The target is a DUF4279 domain-containing protein from Bacillales.

Target sequence: MKKTQVMVYFSLFGDDFPIDEVTKSLGITPTLTYKKGDIIPRHNSLNSLQPHYRKETAWDLSSGYQESYDVTEQMDQVFVPLKNQAAVINQLKENYHLQCKFFIVIKMENGHSPGLYLDNEQVDFASKVKAGFDIDLYANPYNDSFDD

Starting minibinder sequence: SNEIELLRASESVVNGVRIYRRWFVIISDGETVLIPVILRIKPSGRARLTISLYPPFLTEAEFLALRDGGDLDRYLEELAPPDDEDFLNEEDDN

Modelled complex:
């Protein structure tokens, strides 16, 4: 039986910038990087006659997908390494004309929604680095297996 | 003053997927936060809800000037997130 999964990631992104300098400045190994113009991997080739390309270069720090009923668990994996780095992030943003954003991705199963709460420290950090939030929730039709 | 307002609502269908779009704004302390909300529902009942919290791009005065000047719809269209082609084009398992 599938269970609800949650992933949180923070992205620094822009046009073209030296990804290795971001890693060096932050002292954090990213979980995913890609460059503008890279081909986006796809699993279903029948749905596309043309490949899709990354529109931006990105440096991402991600929790990966985990079974979870509380987004805080995944948010902490991303936020704790970054929480004291706002000044470095802002210097990188100025030097390389970057933007940054938190992404929260929720794959709901069996109607089980996770808790979603952002505390003051996280909100203050996002404000300092001018990060937006994107919250993406995928839901399947409810499976009434509990009637058994 | 703090308030939330619905600025724009639309519905459409793309590849059988029903798409509901809403733009909200929160005006607080002279600043605005724009909140697009997009709900996509496949005929199978699979759904994707996207909520975005944009950092303040506009002061309250700038927002009111766009709204009063009749430019708000164009501004929101230029700001709108792109469609998610993966969700729109994925086949459902039956």
């Amino acid at each position: 039986m599938k269970k609800t999964q949650v992933m949180v990631y923070f992205s620094l992104f822009g046009d073209d910038f030296p990804i290795d300098e971001v890693t060096k400045s932050l002292g954090i190994t990213p979980t995913l990087t890609y460059k503008k113009g890279d081909i986006i991997p796809r699993h279903n080739s029948l749905n596309s006659l043309q490949p899709h390309y990354r529109k931006e270069t990105a440096w991402d720090l991600s929790s990966g997908y985990q079974e979870s009923y509380d987004v805080t668990e995944q948010m902490d994996q991303v936020f704790v390494p970054l929480k004291n780095q706002a000044a470095v992030i802002n210097q990188l943003k100025e030097n390389y004309h970057l933007q940054c954003k938190f992404f929260i991705v929720i794959k709901m199963e069996n109607g089980h929604s996770p808790g979603l709460y952002l505390d003051n420290e996280q909100v203050d950090f996002a404000s300092k680095v001018k990060a937006g939030f994107d919250i993406d929730l995928y839901a399947n039709p409810y499976n009434d297996s509990f009637d058994d | 003053s703090n308030e939330i307002e619905l600025l724009r609502a639309s519905e459409s269908v793309v590849n059988g997927v029903r798409i509901y779009r809403r733009w909200f704004v929160i005006i607080s302390d002279g600043e605005t936060v724009l909140i697009p909300v997009i709900l996509r529902i496949k005929p199978s009942g699979r759904a994707r809800l996207t909520i975005s919290l944009y950092p303040p791009f506009l002061t309250e005065a700038e927002f009111l000037a766009l709204r009063d000047g009749g430019d708000l719809d164009r501004y929101l269209e230029e700001l709108a997130p792109p469609d998610d082609e993966d969700f729109l084009n994925e086949e459902d398992d039956n």

All structures and effects on binding described here come from computation, and none has been tested by experiment.

The first variant carries E85S, in the binder's third helix, and its predicted affinity is on a par with that of the starting design. Glu85 lies against the target's His52 and hydrogen-bonds to it, whereas the shorter serine makes no lasting contact with the target. A hydrogen bond can be worth little when water offers both partners a substitute, which may be the case here. The starting design remains the baseline, the best design so far, on which each new variant is built.

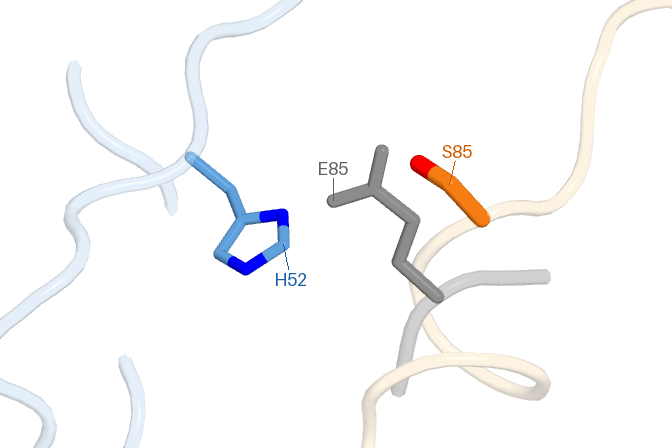
E85S is shown beside the target's His52, with the old side chain in gray, the new one in orange and target residues in blue, as in all the close-ups. These views use one predicted model apiece and draw its polar contacts as dashes; the discussion ignores those that don't recur across predictions.

The A47Y variant, changed in the binder's fourth strand, is likely to bind the target more avidly than the baseline. Ala47 makes a backbone hydrogen bond with the target's Ala139, part of a pairing between this strand and a target strand. Tyrosine keeps that bond and lays its ring against the target's Leu137 and Ala139. The gain plausibly comes from covering nonpolar surface that a methyl group cannot reach. Elsewhere, the binder's Pro55 gains contact with the target's Gly132, and its Thr50 no longer rests against the target's Asp136. A47Y is carried forward.

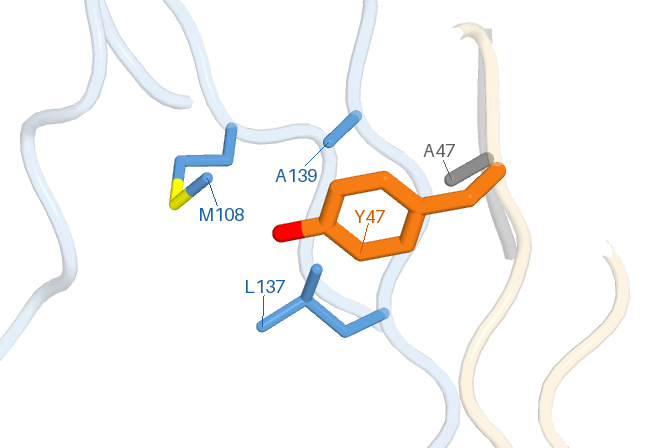
A47Y is shown with the target's Met108, Leu137 and Ala139.

Combining Y47F and P55E, both in the fourth strand, is predicted to make the binder bind much worse. In the baseline, Tyr47 covers the target's Leu137 and Ala139, while Pro55 sits against its Lys130 and Gly132. The variant cannot be placed reliably on the target, so there are no new contacts to interpret. One mutation removes a hydroxyl, and the other replaces a rigid, nonpolar ring with a charged side chain that would be costly to bury. Their effects cannot be separated, and neither is kept.

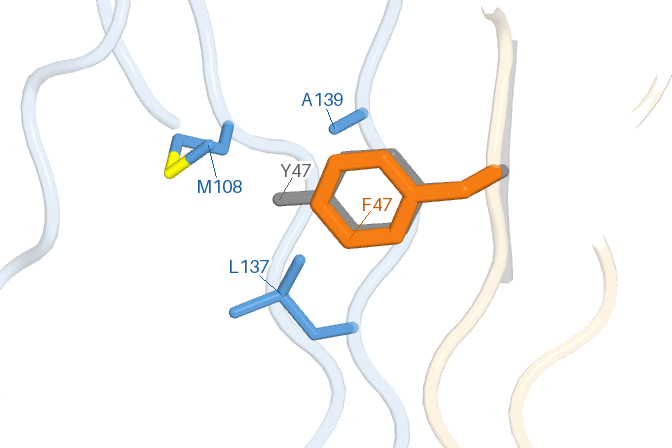
Y47F is shown with the target's Met108, Leu137 and Ala139, with the variant laid onto the earlier design's pose.

With P56G, in the loop after the fourth strand, the binder is expected to bind more tightly than the baseline. Pro56 has no persistent contact with the target, and glycine only grazes the target's Ser127 and Lys130. The clearer changes are in its binder neighbors: Tyr54 gains a hydrogen bond to the target's Lys101 and contact with Gly132, while Pro55 moves off Gly132 and onto Val123. Proline restricts the backbone and glycine frees it, so the mutation may let this segment settle more comfortably against the target. P56G joins the baseline.

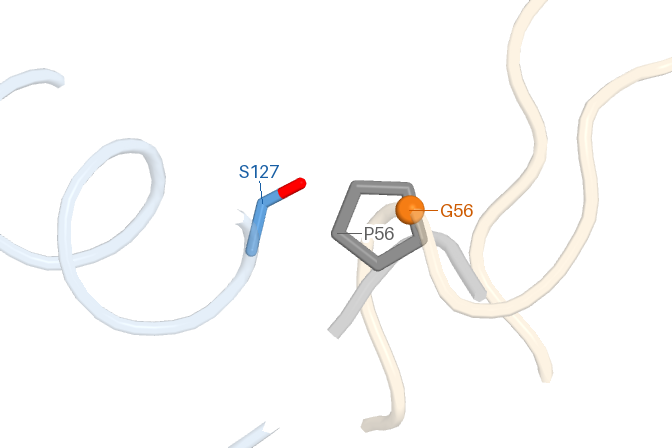
P56G is shown near the target's Ser127, with the old binder laid onto the new pose.

The modeled grip of the F57Y variant, altered in the same loop, loosens sharply. Phe57 lies across the target's Lys130, Ala131 and Gly132. Tyrosine hydrogen-bonds to the backbone of Lys130 and Gly132, but stays snug only against Lys130, and the binder's Pro55 loses its hold on the target's Val123 and Phe133. The site seems to favor a plain nonpolar ring, and accommodating the hydroxyl may disturb the fit nearby. New hydrogen bonds do not necessarily repay lost packing. Phe57 stays.

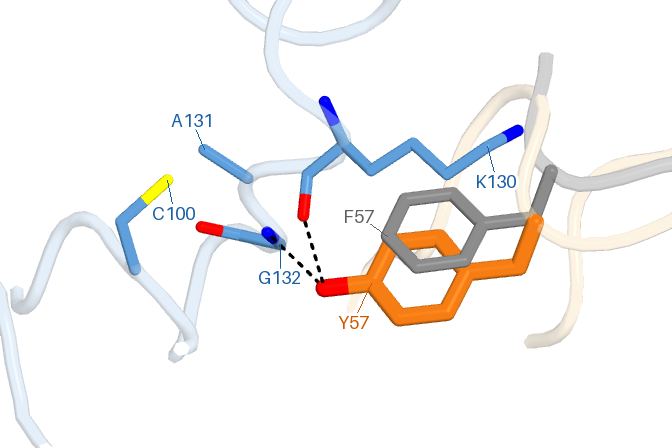
F57Y is shown with the target's Cys100, Lys130, Ala131 and Gly132.

Pairing P36R in the third strand with P55F in the fourth brings a gain in predicted affinity. Position 36 has no sustained contact with the target as either proline or arginine. Pro55 touches the target's Val123 and Phe133; phenylalanine keeps both, reaches Leu118 as well, and makes a backbone hydrogen bond to Ser127. The binder's Tyr54 gives up its hydrogen bond to the target's Lys101. A large ring filling a hydrophobic patch is an appealing explanation, but P36R could act through the binder's own fold, so the credit belongs to the pair. Both mutations are carried forward.

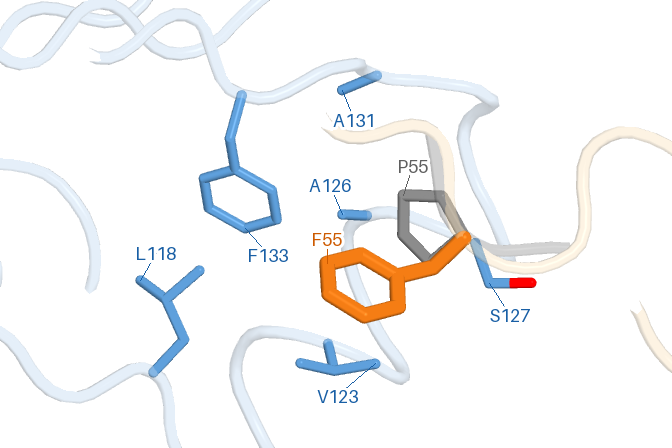
P55F is shown with the target's Leu118, Val123, Ala126, Ser127, Ala131 and Phe133.

The variant with R48F and L53W, both in the fourth strand, is likely to bind far less avidly than the baseline. Arg48 forms a salt bridge with the target's Asp136 and both hydrogen-bonds to and leans on Tyr138. Phenylalanine retains only the nonpolar contact with Tyr138. Tryptophan at 53 keeps the backbone bond to the target's Phe133, but its side chain meets Leu118 and Ile135 where leucine met Phe133. Elsewhere, the binder's Tyr47 and Phe87 lose contact with the target's Leu137 and Tyr138, respectively, and its Asn89 gains a hydrogen bond to His52. Lost charge pairing, crowding by tryptophan, or both could be responsible. The baseline is unchanged.

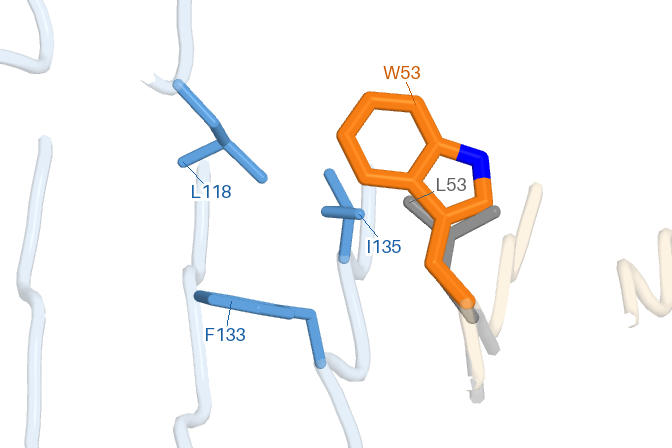
L53W is shown with the target's Leu118, Phe133 and Ile135.

I51L, in the middle of the fourth strand, is predicted to make no real difference to binding. Isoleucine and leucine both pair with the backbone of the target's Ile135 and nestle against that residue, although the binder's Leu53 loses its side-chain contact with the target's Phe133 in the variant. The two isomers offer similar nonpolar bulk, and the position appears to tolerate either branching pattern. Ile51 is retained.

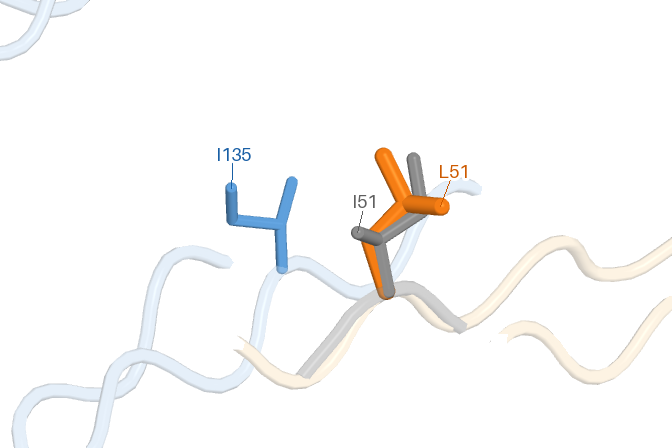
I51L is shown with the target's Ile135.

With F57L, in the loop after the fourth strand, the binder is expected to bind less tightly than the baseline. Of the target residues that Phe57 covers, leucine reaches Lys130 but misses Ala131 and Gly132. The binder also loses the contact between Leu53 and the target's Phe133, along with a backbone hydrogen bond from Gly56 to Lys130. Taken with F57Y, this suggests that the site wants a broad, flat, nonpolar side chain: leucine covers too little, and tyrosine seems to sit differently. Phe57 again stays.

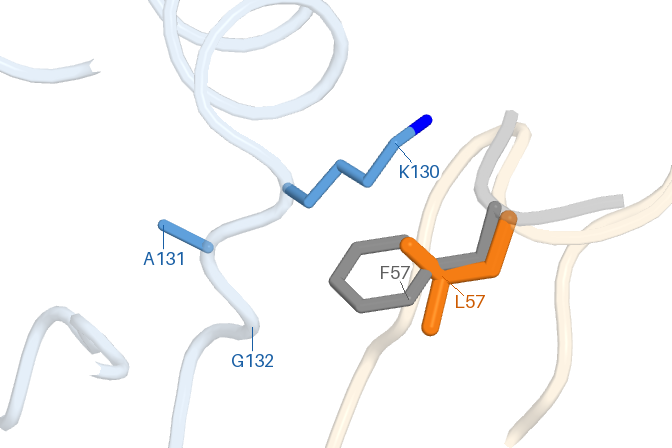
F57L is shown with the target's Lys130, Ala131 and Gly132.

The modeled grip of the E90T variant, changed in a loop near the binder's C-terminus, neither tightens nor loosens. Glu90 only brushes the target's Asn44, and threonine makes no regular contact. Such a glancing polar encounter probably contributes little, so removing the charge and shortening the side chain has no evident cost. The mutation is not kept.

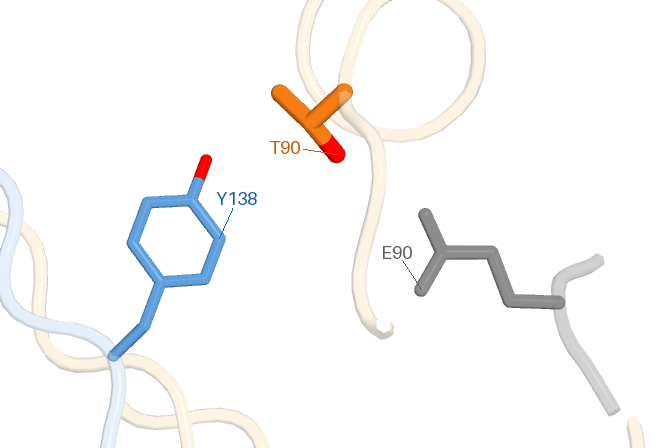
E90T is shown near the target's Tyr138, with the old binder laid onto the new pose.

S44L, in the loop leading into the fourth strand, produces a large loss in predicted affinity. Ser44 makes only slight contact with the target's Pro141, and leucine has no stable contact, yet the binder shifts on the target. Its Tyr47 leaves the target's Leu137, Leu53 leaves Phe133, and Thr50 trades its hydrogen bond with Asp136 for simple contact. The binder's Leu49 and Tyr54 pick up the target's Leu137 and Ala131, respectively. The contacts at position 44 do not explain this rearrangement; perhaps the small, polar serine supports a turn that positions the strand. Ser44 is retained.

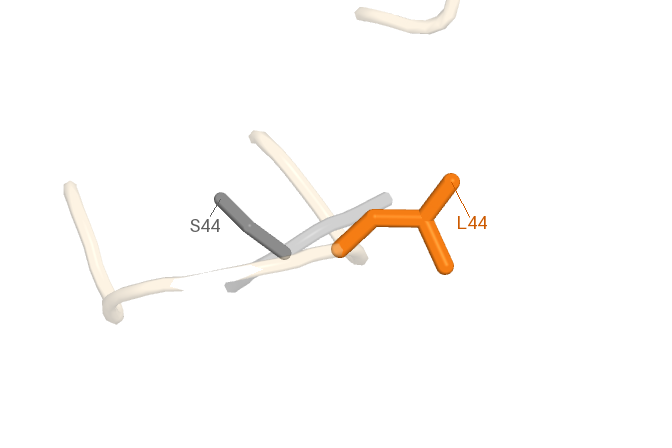
S44L is shown with the old binder laid onto the new pose, and no target residue is close enough to be drawn.

The D86F variant, altered in the third helix, is likely to bind about as well as the baseline. Asp86 forms a salt bridge with the target's Arg42, and phenylalanine loses it without finding a lasting partner. As with E85S, a polar interaction from this helix appears dispensable, possibly because surrounding water weakens it. The baseline keeps Asp86.

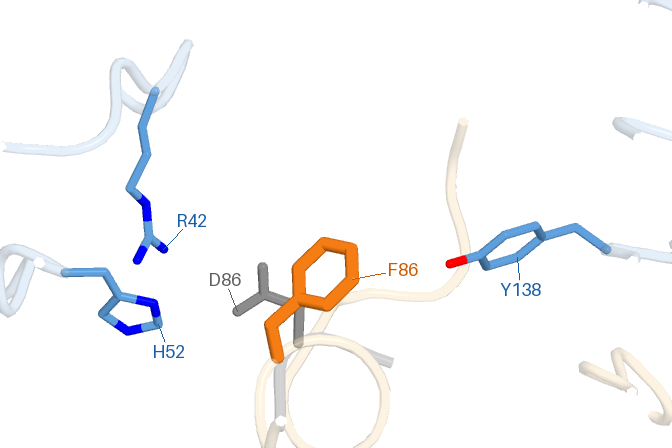
D86F is shown with the target's Arg42, His52 and Tyr138.

R46T, at the start of the fourth strand, should leave binding essentially unchanged, according to the prediction. Arg46 rests against the target's Pro141, while threonine instead hydrogen-bonds to Asn140. The binder's Gly56 also loses its backbone bond to the target's Lys130. These changes may offset one another or simply be minor; either way, this position does not seem to need a long, positively charged side chain. R46T is not adopted.

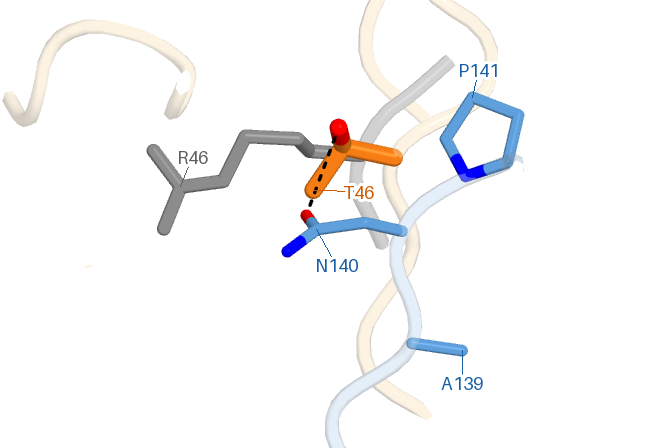
R46T is shown with the target's Ala139, Asn140 and Pro141.

With I27K, in the second strand, the binder is expected to bind about as tightly as the baseline. Neither isoleucine nor lysine engages the target, which probably explains why the added charge is tolerated. The contact between the binder's Leu53 and the target's Phe133 disappears, as it does with I51L, again without an apparent penalty. Ile27 stays.

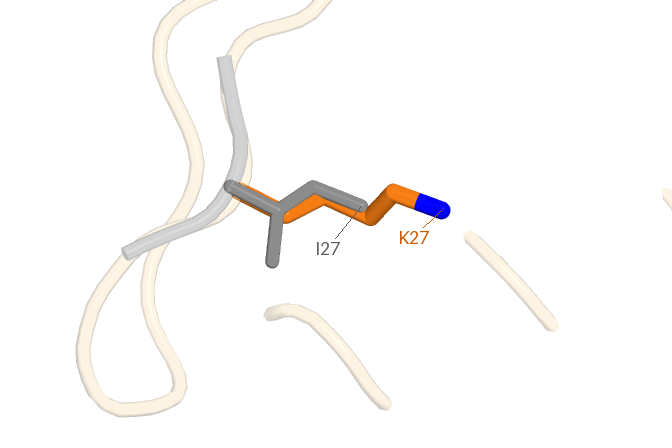
I27K is shown with no target residue close enough to be drawn.

The modeled grip of the variant combining R48I and L49R, adjacent in the fourth strand, loosens greatly. In the baseline, Arg48 engages the target's Asp136 and Tyr138, and Leu49 pairs with the backbone of Leu137. The variant adopts a different pose, in which Ile48 pairs with the backbone of the target's Ala139, and Arg49 takes over the salt bridge to Asp136 and the contact with Tyr138. Neighboring side chains in a strand point to opposite faces, so moving the arginine by one position may force the strands to pair differently. Neither mutation is tested alone, and neither is kept.

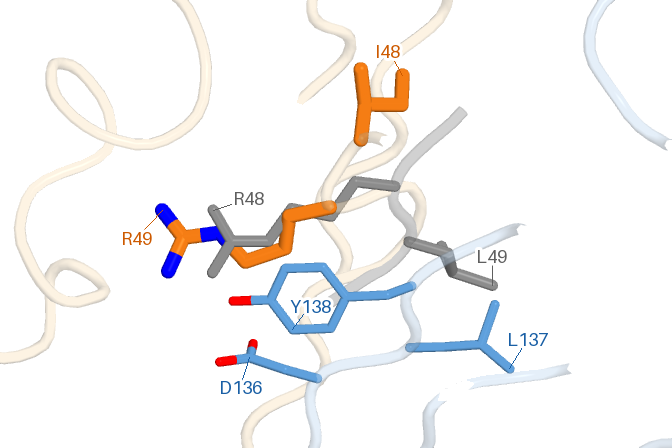
R48I and L49R are shown with the target's Asp136, Leu137 and Tyr138, with the old binder laid onto the new pose.

The best design overall carries P36R, A47Y, P55F and P56G. It is predicted to bind far better than the starting design, and its interface is modeled with confidence.

Final sequence: SNEIELLRASESVVNGVRIYRRWFVIISDGETVLIRVILRIKPSGRYRLTISLYFGFLTEAEFLALRDGGDLDRYLEELAPPDDEDFLNEEDDN

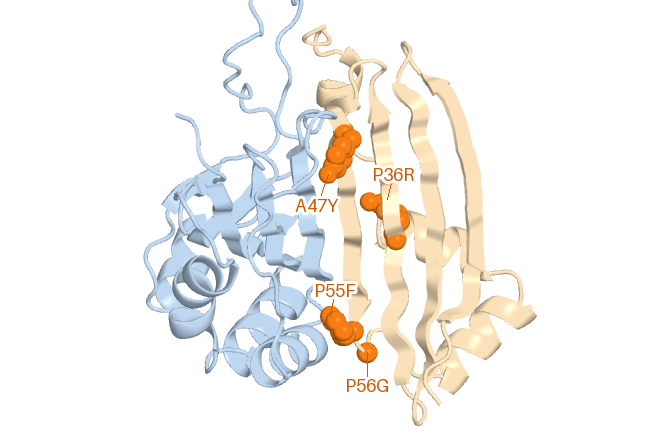
The whole final complex is shown with the target in pale blue, the binder in pale orange and the side chains that differ from the start as orange spheres.

For this target, the predictions favor a binder strand that pairs with the stretch from Phe133 to Ala139, using the backbone of binder positions 47, 49, 51 and 53. Along it, they favor tyrosine at 47 over the target's Leu137 and Ala139, and a medium-sized aliphatic residue at 51 against Ile135. Between these pairing positions, polar side chains meet the target's aspartates: Arg48 and Thr50 at Asp136, and Ser52 at Asp134. Thr50 and Ser52 are untested, and the case for Arg48 rests on double mutants.

At the strand's far end, the favored arrangement is phenylalanine at 55 on the target's Leu118, Val123 and Phe133 (introduced together with Arg36), a flexible glycine at 56, and phenylalanine at 57 across Lys130 to Gly132. Binder positions 27, 46, 85, 86 and 90 tolerate the substitutions tried. The predictions argue against tyrosine or leucine at 57, leucine in place of Ser44, and the combinations Y47F with P55E, R48F with L53W, and R48I with L49R.